Designing an antibody Fv against a Hyphomicrobiales helix-turn-helix protein

The target is a helix-turn-helix protein from Hyphomicrobiales, possibly just one domain of it: MRFPDAVAEIRRSLGLTQEQFAEITGTTKRQVAEIETGKANPTVETLQRIAGLFGFSLGFVPRKSSEMQAPKM

The starting Fv, with each chain numbered sequentially: VH: QVQLVESGGGLVKPGGSLRLSCVSSGFTFSENIMSWVRQAPGGGLEWVANILLNGGNAYYVDSVKGRFTSSRDNTKNSLFLQLNSLRAEDTGIYYCTRMNVQYNNWGQGTLVTVSS VL: DVVLTQSPLSLPVILGQPASISCRSSQSLLDSDGYTYLNWFQQRPGQSPRRLIYKVSNRDSGVPERFSGSGSGTDFTLEISRVEAEDVGIYYCMQALKFPLTFGQGTKVEIK

Folding the sequences together gives this model.
């Protein structure tokens, strides 16, 4: 899953508007919109901070055991 | 069925304190931002606070900042509001809510009266 | 803060007749996601508020079809096509776009 889609899913799953999400995360609604559309390139630190505010973790998800030896490097 | 049950309201003098509680059922409490809304005697509704997941940050209306503190215990499906330095204008019915784009659930409310 | 102004504040109605309540917002309620976040609530005597309409025109589950919402930007309307006795109560608009969430003053609907 691309991280713009993951950010949008966190926001939508919590029932927040982009305005509200921006206020909670200390960003702007323009930044939120650009992150969710892929126009922004936020740092991993920024994404981890956003995820942490809502009780989520940003990370890599292993493939099923038959696929674990071929993660993206 | 979703239920939200508030308690802890009562009569208190100005400057006093109360602790409100809300017990929830019928949804996954730990996955939902929760809110407090109050209703003044004249009927006016005012959003008071949102409480983020895991008992983390809470977001308050300016009139209660520094006086009210909300918290949650996800293992007990419970939401709390500590009311300090109460004023007459804090009098009203306090509702525990799940109020977002997707859901709108309200408890029956608990009455807080601040009077000399 | 977003200020919502309802009109009228008191609305005597006749059973079976239409009724209409206006809500005007001090700022646009359109989010950058393309949706407008104006809700309508009903509070019957002795009960908690209940959401009727969300995002301008979407009825919540179990809300009768006689309730409809419309509007855009800053001007919104709740309509009851044929008032029934159970519609007595106070109606509030609410903006759900930004914090602090804010409500209109309420419109008291009562049978004439």
């Amino acid at each position: 899953m691309r991280f713009p889609d993951a950010v949008a899913e966190i926001r939508r799953s919590l029932g927040l508007t982009q305005e509200q999400f921006a206020e909670i995360t200390g960003t702007t609604k323009r930044q939120v919109a650009e992150i969710e559309t892929g126009k922004a390139n936020p740092t991993v630190e920024t994404l981890q901070r956003i995820a942490g505010l809502f009780g989520f973790s940003l990370g890599f998800v292993p493939r099923k055991s038959s696929e674990m030896q071929a993660p993206k490097m | 069925q979703v239920q939200l049950v508030e308690s802890g309201g009562g009569l208190v003098k100005p400057g006093g304190s109360l602790r409100l509680s809300c017990v929830s059922s019928g949804f996954t409490f730990s996955e939902n931002i929760m809110s407090w809304v109050r209703q003044a005697p004249g009927g006016g509704l005012e959003w008071v606070a949102n409480i983020l997941l895991n008992g983390g940050n809470a977001y308050y209306v300016d009139s209660v900042k520094g006086r009210f503190t909300s918290s949650r215990d996800n293992t007990k499906n419970s939401l709390f509001l500590q009311l300090n330095s109460l004023r007459a204008e804090d009098t009203g019915i306090y509702y525990c809510t799940r109020m977002n784009v997707q859901y709108n659930n309200w408890g029956q409310g608990t009455l807080v009266t601040v009077s000399s | 803060d977003v200020v919502l102004t309802q009109s009228p504040l008191s609305l005597p109605v006749i059973l079976g007749q239409p009724a209409s309540i206006s809500c005007r917002s001090s700022q646009s309620l359109l989010d950058s996601d393309g949706y407008t976040y104006l809700n309508w609530f009903q509070q019957r005597p002795g009960q908690s508020p209940r959401r009727l309409i969300y995002k301008v025109s979407n009825r919540d589950s179990g809300v009768p079809e006689r309730f409809s919402g419309s509007g855009s930007g800053t001007d919104f309307t709740l309509e009851i096509s044929r008032v029934e006795a159970e519609d007595v109560g106070i109606y509030y608009c609410m903006q759900a776009l930004k914090f602090p969430l804010t409500f209109g003053q309420g419109t008291k609907v009562e049978i004439k």

Every structure and every effect on binding described here is computed, not measured.

What does VL D33T do? In the starting design, our first baseline, VL Asp33 in CDR-L1 hydrogen-bonds through its backbone to the target's Gln18. Predicted binding is greatly reduced, and the model cannot place the variant reliably. Threonine could offer the same backbone bond, so the lost negative charge or the added branching may be responsible.

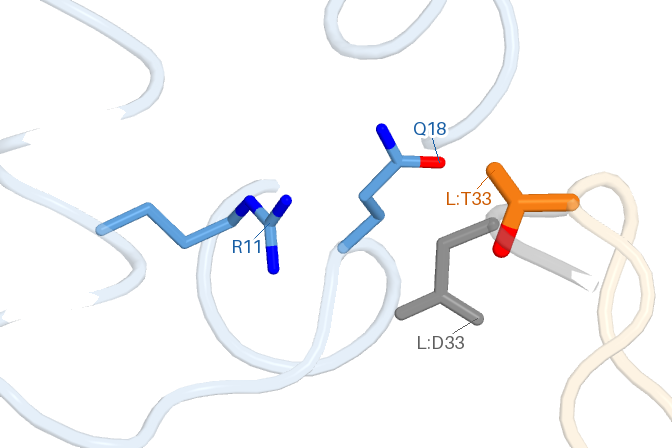
VL D33T overlaid on the baseline pose near Arg11 and Gln18, with the old side chain gray, the new one orange and target residues blue. Only one of the repeated predictions is pictured each time, with dashes for its possible hydrogen bonds; the text counts only contacts that most of the models share.

What about VL D31H, in the same loop? VL Asp31 rests on the target's Gln18 and hydrogen-bonds to its backbone, but lies near the like-charged Glu19. The result is a large predicted loss, with no dependable pose. Histidine removes the repulsion, but its ring may be unable to fit where the compact carboxylate bonds.

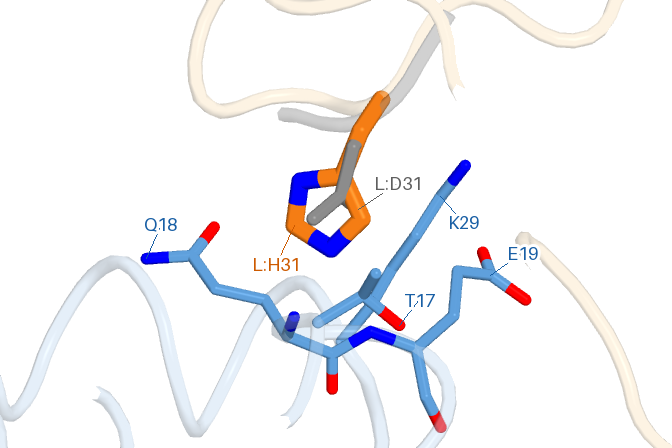
VL D31H overlaid on the baseline pose near the target's Thr17, Gln18, Glu19 and Lys29.

How does VH N57Y fare? VH Asn57, in CDR-H2, only grazes the target's Leu53. Predicted binding is essentially unchanged, and the baseline stays. The tyrosine just brushes the target's Ile24, apparently trading one marginal contact for another.

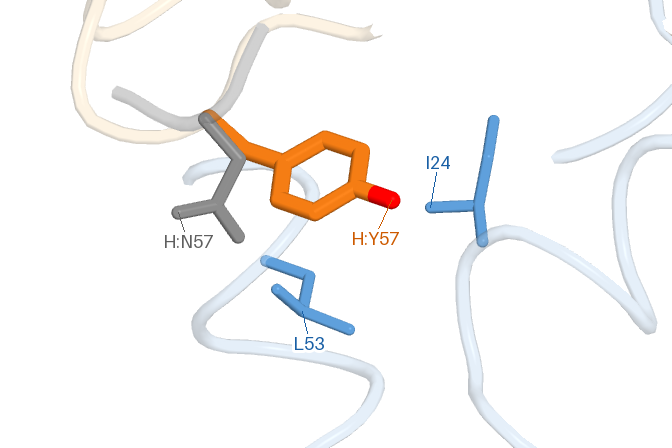
VH N57Y beside the target's Ile24 and Leu53.

What happens with VL Y37N? VL Tyr37, in CDR-L1, lies against the target's Thr17. Predicted affinity rises, and this variant becomes the baseline. Asparagine hardly reaches Thr17, but CDR-H2 engages more: VH Leu52 and Asn57 meet the target's Leu53, and VH Asn54 hydrogen-bonds to the backbone of Gly52. Meanwhile, VH Asn100 and Val101 let go of the target's Gly15. Removing the ring seems to let the Fv settle differently.

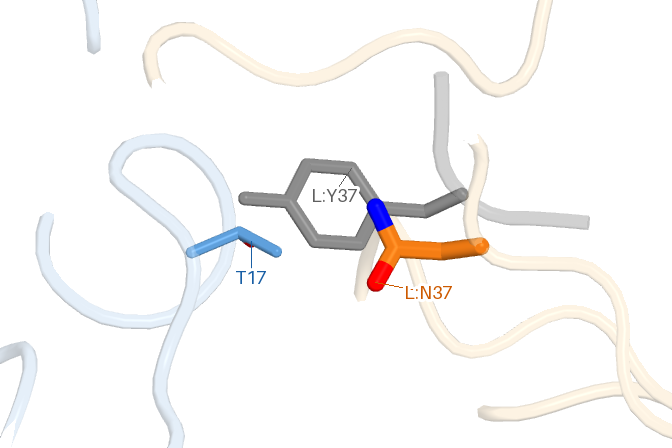
VL Y37N beside the target's Thr17.

What is the effect of VL D33Q? In the new baseline, VL Asp33 forms salt bridges with the target's Arg11 and Arg12 and leans on Arg12. The variant is far less likely to bind, by the model, and finds no convincing position. Glutamine and threonine are both neutral, which suggests that this spot needs its negative charge.

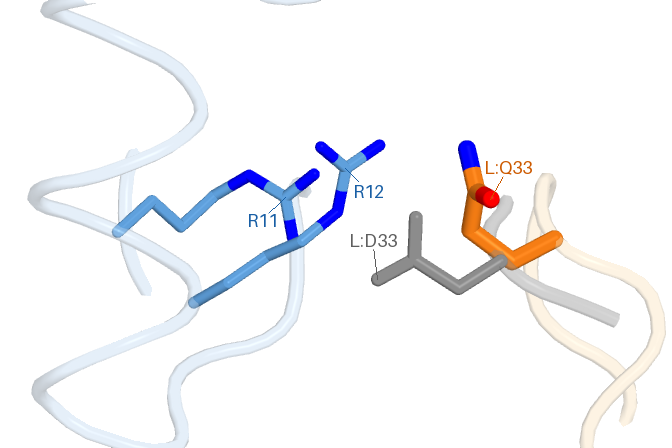
VL D33Q overlaid on the baseline pose near the target's Arg11 and Arg12.

What comes of VH I33L with VL S32G/N37L? VH Ile33, in CDR-H1, touches the target's Leu14 and Leu16. VL Ser32 hydrogen-bonds to Gln18, and VL Asn37 skims Thr17. Predicted binding is reduced, so the set is dropped. VL Leu37 sits against Thr17, but VH Leu33 keeps only Leu16 and the glycine makes no bond to Gln18. VH Leu53 also leaves the target's Phe54, and VH Tyr59 loses its hydrogen bond to Glu23. These losses probably outweigh the new contact, though no single swap can be blamed.

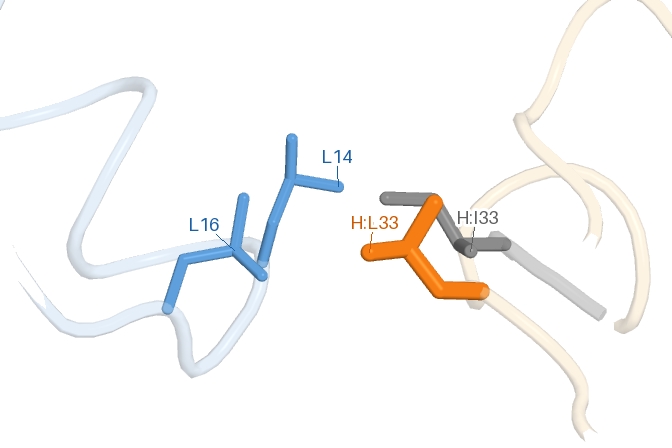
VH I33L beside the target's Leu14 and Leu16.

How does the model judge VH L52F/L53I with VL K98S? VH Leu52 touches the target's Ile24 and Leu53, VH Leu53 touches Leu14 and Phe54, and VL Lys98 in CDR-L3 lies along Glu19. Together the swaps are predicted to be harmful and are not kept. VH Phe52 retains only Ile24, VH Ile53 only Phe54, and the serine scarcely reaches Glu19 or Gln20. Thinner hydrophobic contact could explain this, as could losing a positive charge beside a glutamate.

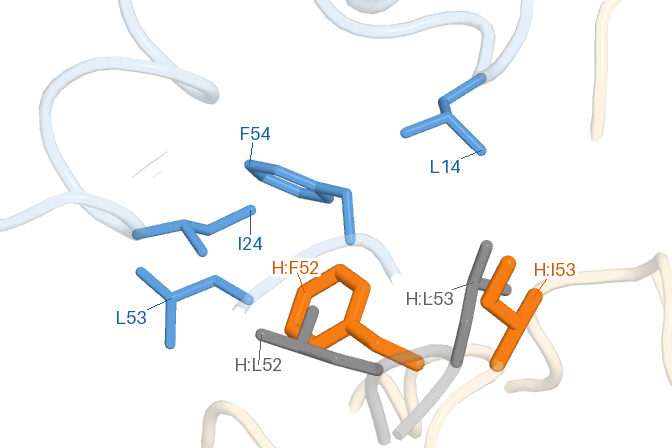
VH L52F/L53I beside the target's Leu14, Ile24, Leu53 and Phe54.

What if VH N57Y/V101L is combined with VL A96T? VH Asn57 now rests on the target's Leu53, VH Val101 in CDR-H3 has no lasting contact, and VL Ala96 hydrogen-bonds through its backbone to Gln20. This is a predicted gain, and all three swaps enter the baseline. VH Tyr57 spans the target's Ile24 and Leu53, VH Leu101 stays clear, and VL Thr96 keeps the backbone bond, while VH Leu53 loses Phe54. The ring's broader hydrophobic contact may help, but N57Y alone was neutral on the earlier baseline, so the credit cannot be assigned.

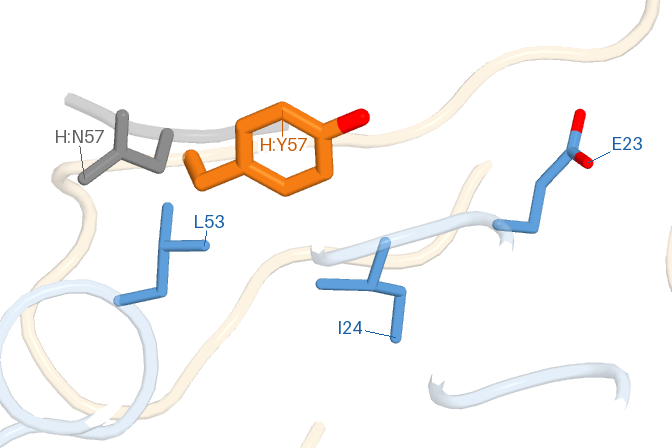
VH N57Y beside the target's Glu23, Ile24 and Leu53.

Does VL L97F make a difference? VL Leu97, in CDR-L3, touches the target's Thr17 and Glu19, and its backbone hydrogen-bonds to Thr17. The swap is predicted to be harmless but is not adopted. Phenylalanine gives up packing against Thr17 while keeping Glu19 and the backbone bond, which may matter more here than side-chain shape.

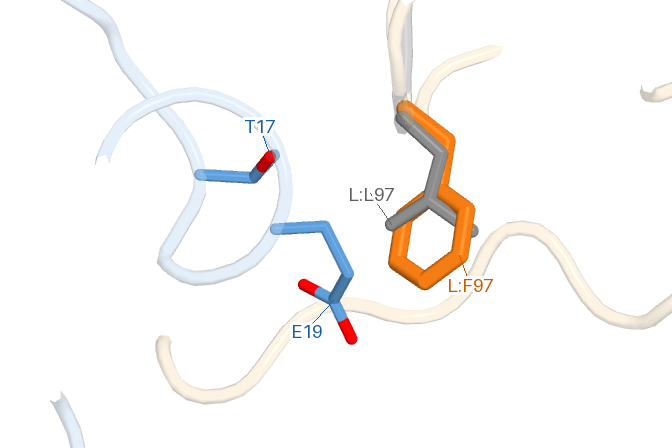
VL L97F beside the target's Thr17 and Glu19.

Where does VL F99H lead? VL Phe99, also in CDR-L3, sits against the target's Gln20, Glu23 and Ile24. Predicted affinity falls sharply, and no trustworthy complex emerges. A smaller, polar ring is probably a poor match for Ile24 and the nonpolar stems of the other two side chains.

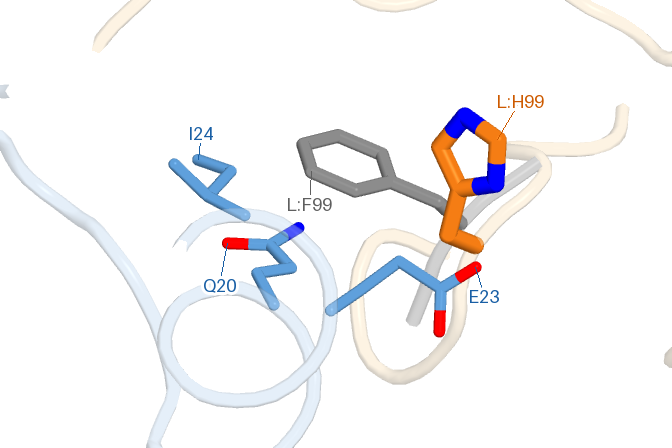
VL F99H overlaid on the baseline pose near the target's Gln20, Glu23 and Ile24.

What does VH N100Y bring? VH Asn100, in CDR-H3, makes no consistent contact in this baseline. Predicted binding is improved, and the swap is carried forward. Tyrosine lies against the target's Gly15, Leu16 and Gln20 and hydrogen-bonds to Gln20. Neighboring VH Leu101 now reaches Ser13, Leu14 and Gly15. The long ring seems to bridge a gap and bring the loop into play.

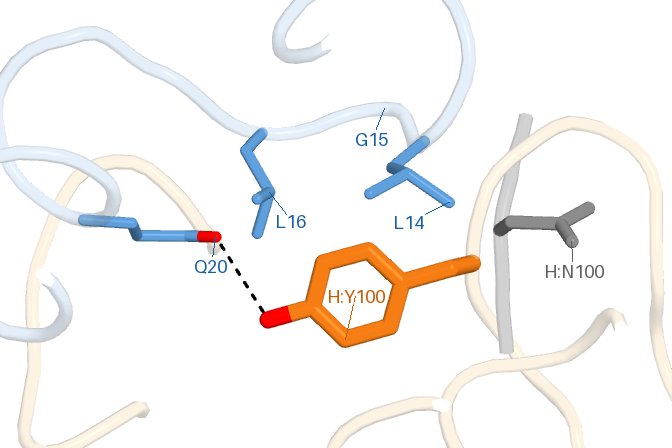
VH N100Y beside the target's Leu14, Gly15, Leu16 and Gln20.

How does VH L52I compare? VH Leu52 currently touches the target's Ile24 and Phe54. Predicted affinity holds about level, and leucine stays. Isoleucine keeps Ile24 and exchanges Phe54 for the target's Leu53, while VH Tyr59 loses its hydrogen bond to Glu23. A hydrophobic side chain of the same size appears to serve equally well.

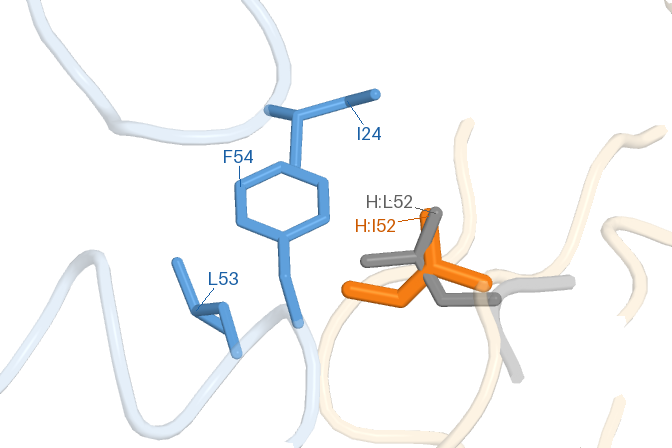
VH L52I beside the target's Ile24, Leu53 and Phe54.

What follows from VH L52A/N54T/L101F? VH Leu52 covers the target's Ile24 and Phe54, VH Asn54 hydrogen-bonds to the backbone of Gly52 and Leu53, and VH Leu101 lies along Ser13, Leu14 and Gly15. Predicted binding drops steeply, and the baseline stands. Alanine and threonine make only glancing contacts, and phenylalanine keeps only Gly15. VH Tyr100 also loses Leu16 and Gln20, including its hydrogen bond. Both VH loops seem to loosen, but the share of each swap is unknown.

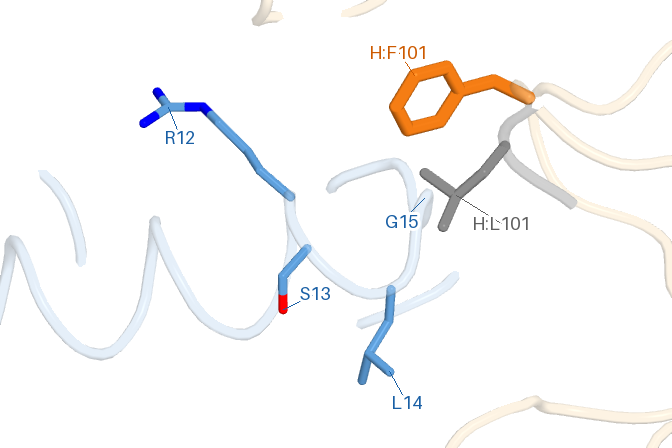
VH L101F beside the target's Arg12, Ser13, Leu14 and Gly15.

And VH Y100S? VH Tyr100 touches the target's Gly15 and Leu16 and hydrogen-bonds to Gln20. The model makes this variant less likely to bind, so tyrosine remains. Serine holds no stable contact, and VH Leu101 loses its hold too. Like asparagine, serine is probably too short to anchor the loop.

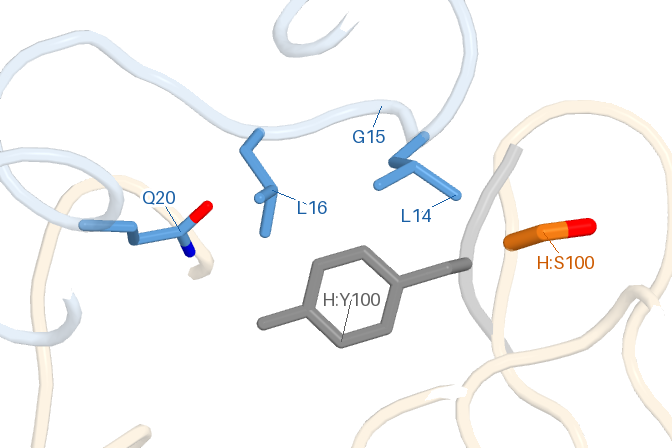
VH Y100S beside the target's Leu14, Gly15, Leu16 and Gln20.

What does VL S32I change? VL Ser32 both touches and hydrogen-bonds to the target's Gln18. The swap gives a predicted loss and is set aside. Isoleucine still touches Gln18, but the hydrogen bond is gone, as it was with glycine. That bond is likely what makes serine useful.

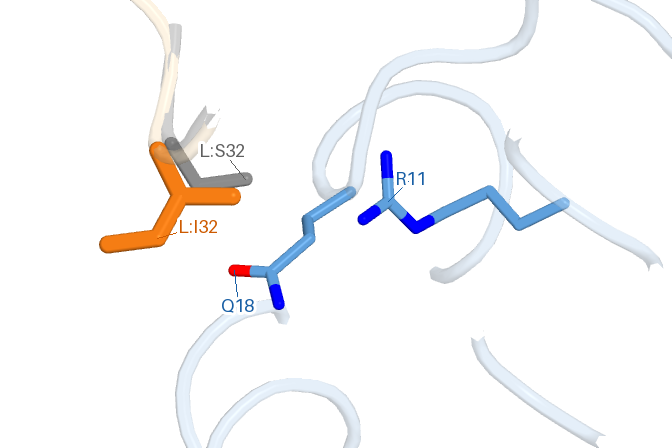
VL S32I beside the target's Arg11 and Gln18.

How does VL F99Y turn out? VL Phe99 still rests on the target's Gln20, Glu23 and Ile24. The swap is predicted to be very harmful, leaving the pose uncertain. Tyrosine adds only a hydroxyl, so together with the histidine result this suggests a snug site that disfavors polar groups on the ring.

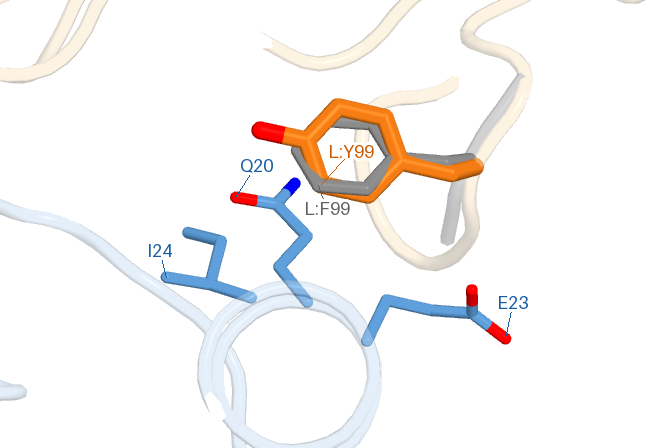
VL F99Y overlaid on the baseline pose near the target's Gln20, Glu23 and Ile24.

The best design carries VH N57Y/N100Y/V101L and VL Y37N/A96T. Its predicted binding is much improved over the start, with moderate confidence in the modelled interface.

Its sequence is: VH: QVQLVESGGGLVKPGGSLRLSCVSSGFTFSENIMSWVRQAPGGGLEWVANILLNGGYAYYVDSVKGRFTSSRDNTKNSLFLQLNSLRAEDTGIYYCTRMYLQYNNWGQGTLVTVSS VL: DVVLTQSPLSLPVILGQPASISCRSSQSLLDSDGYTNLNWFQQRPGQSPRRLIYKVSNRDSGVPERFSGSGSGTDFTLEISRVEAEDVGIYYCMQTLKFPLTFGQGTKVEIK

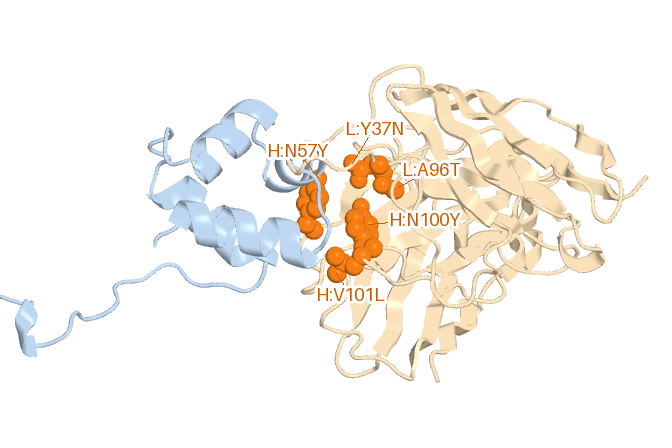
The final complex, with the target pale blue, the Fv pale orange and the changed side chains as orange spheres.

So what does this target want from a binder? On VL, the predictions favor a negative charge at 33 facing Arg11 and Arg12, a small hydrogen-bonding side chain at 32 for Gln18, and phenylalanine at 99 against Gln20, Glu23 and Ile24. They prefer aspartate to histidine at 31 and asparagine to tyrosine at 37. VL positions 96 and 97 bond through their backbones and seem more tolerant.

On VH, they favor a large side chain such as tyrosine at 100, reaching Gly15, Leu16 and Gln20, and leucine or isoleucine at 52 against Ile24. VH Ile33, Leu53, Asn54, Tyr57 and Leu101 and VL Lys98 also contribute contacts, but evidence for preferring them comes only from combined swaps. The predictions argue against neutralizing VL Asp33, putting a polar ring at VL 99, removing the hydrogen bond at VL 32, or shortening the side chain at VH 100.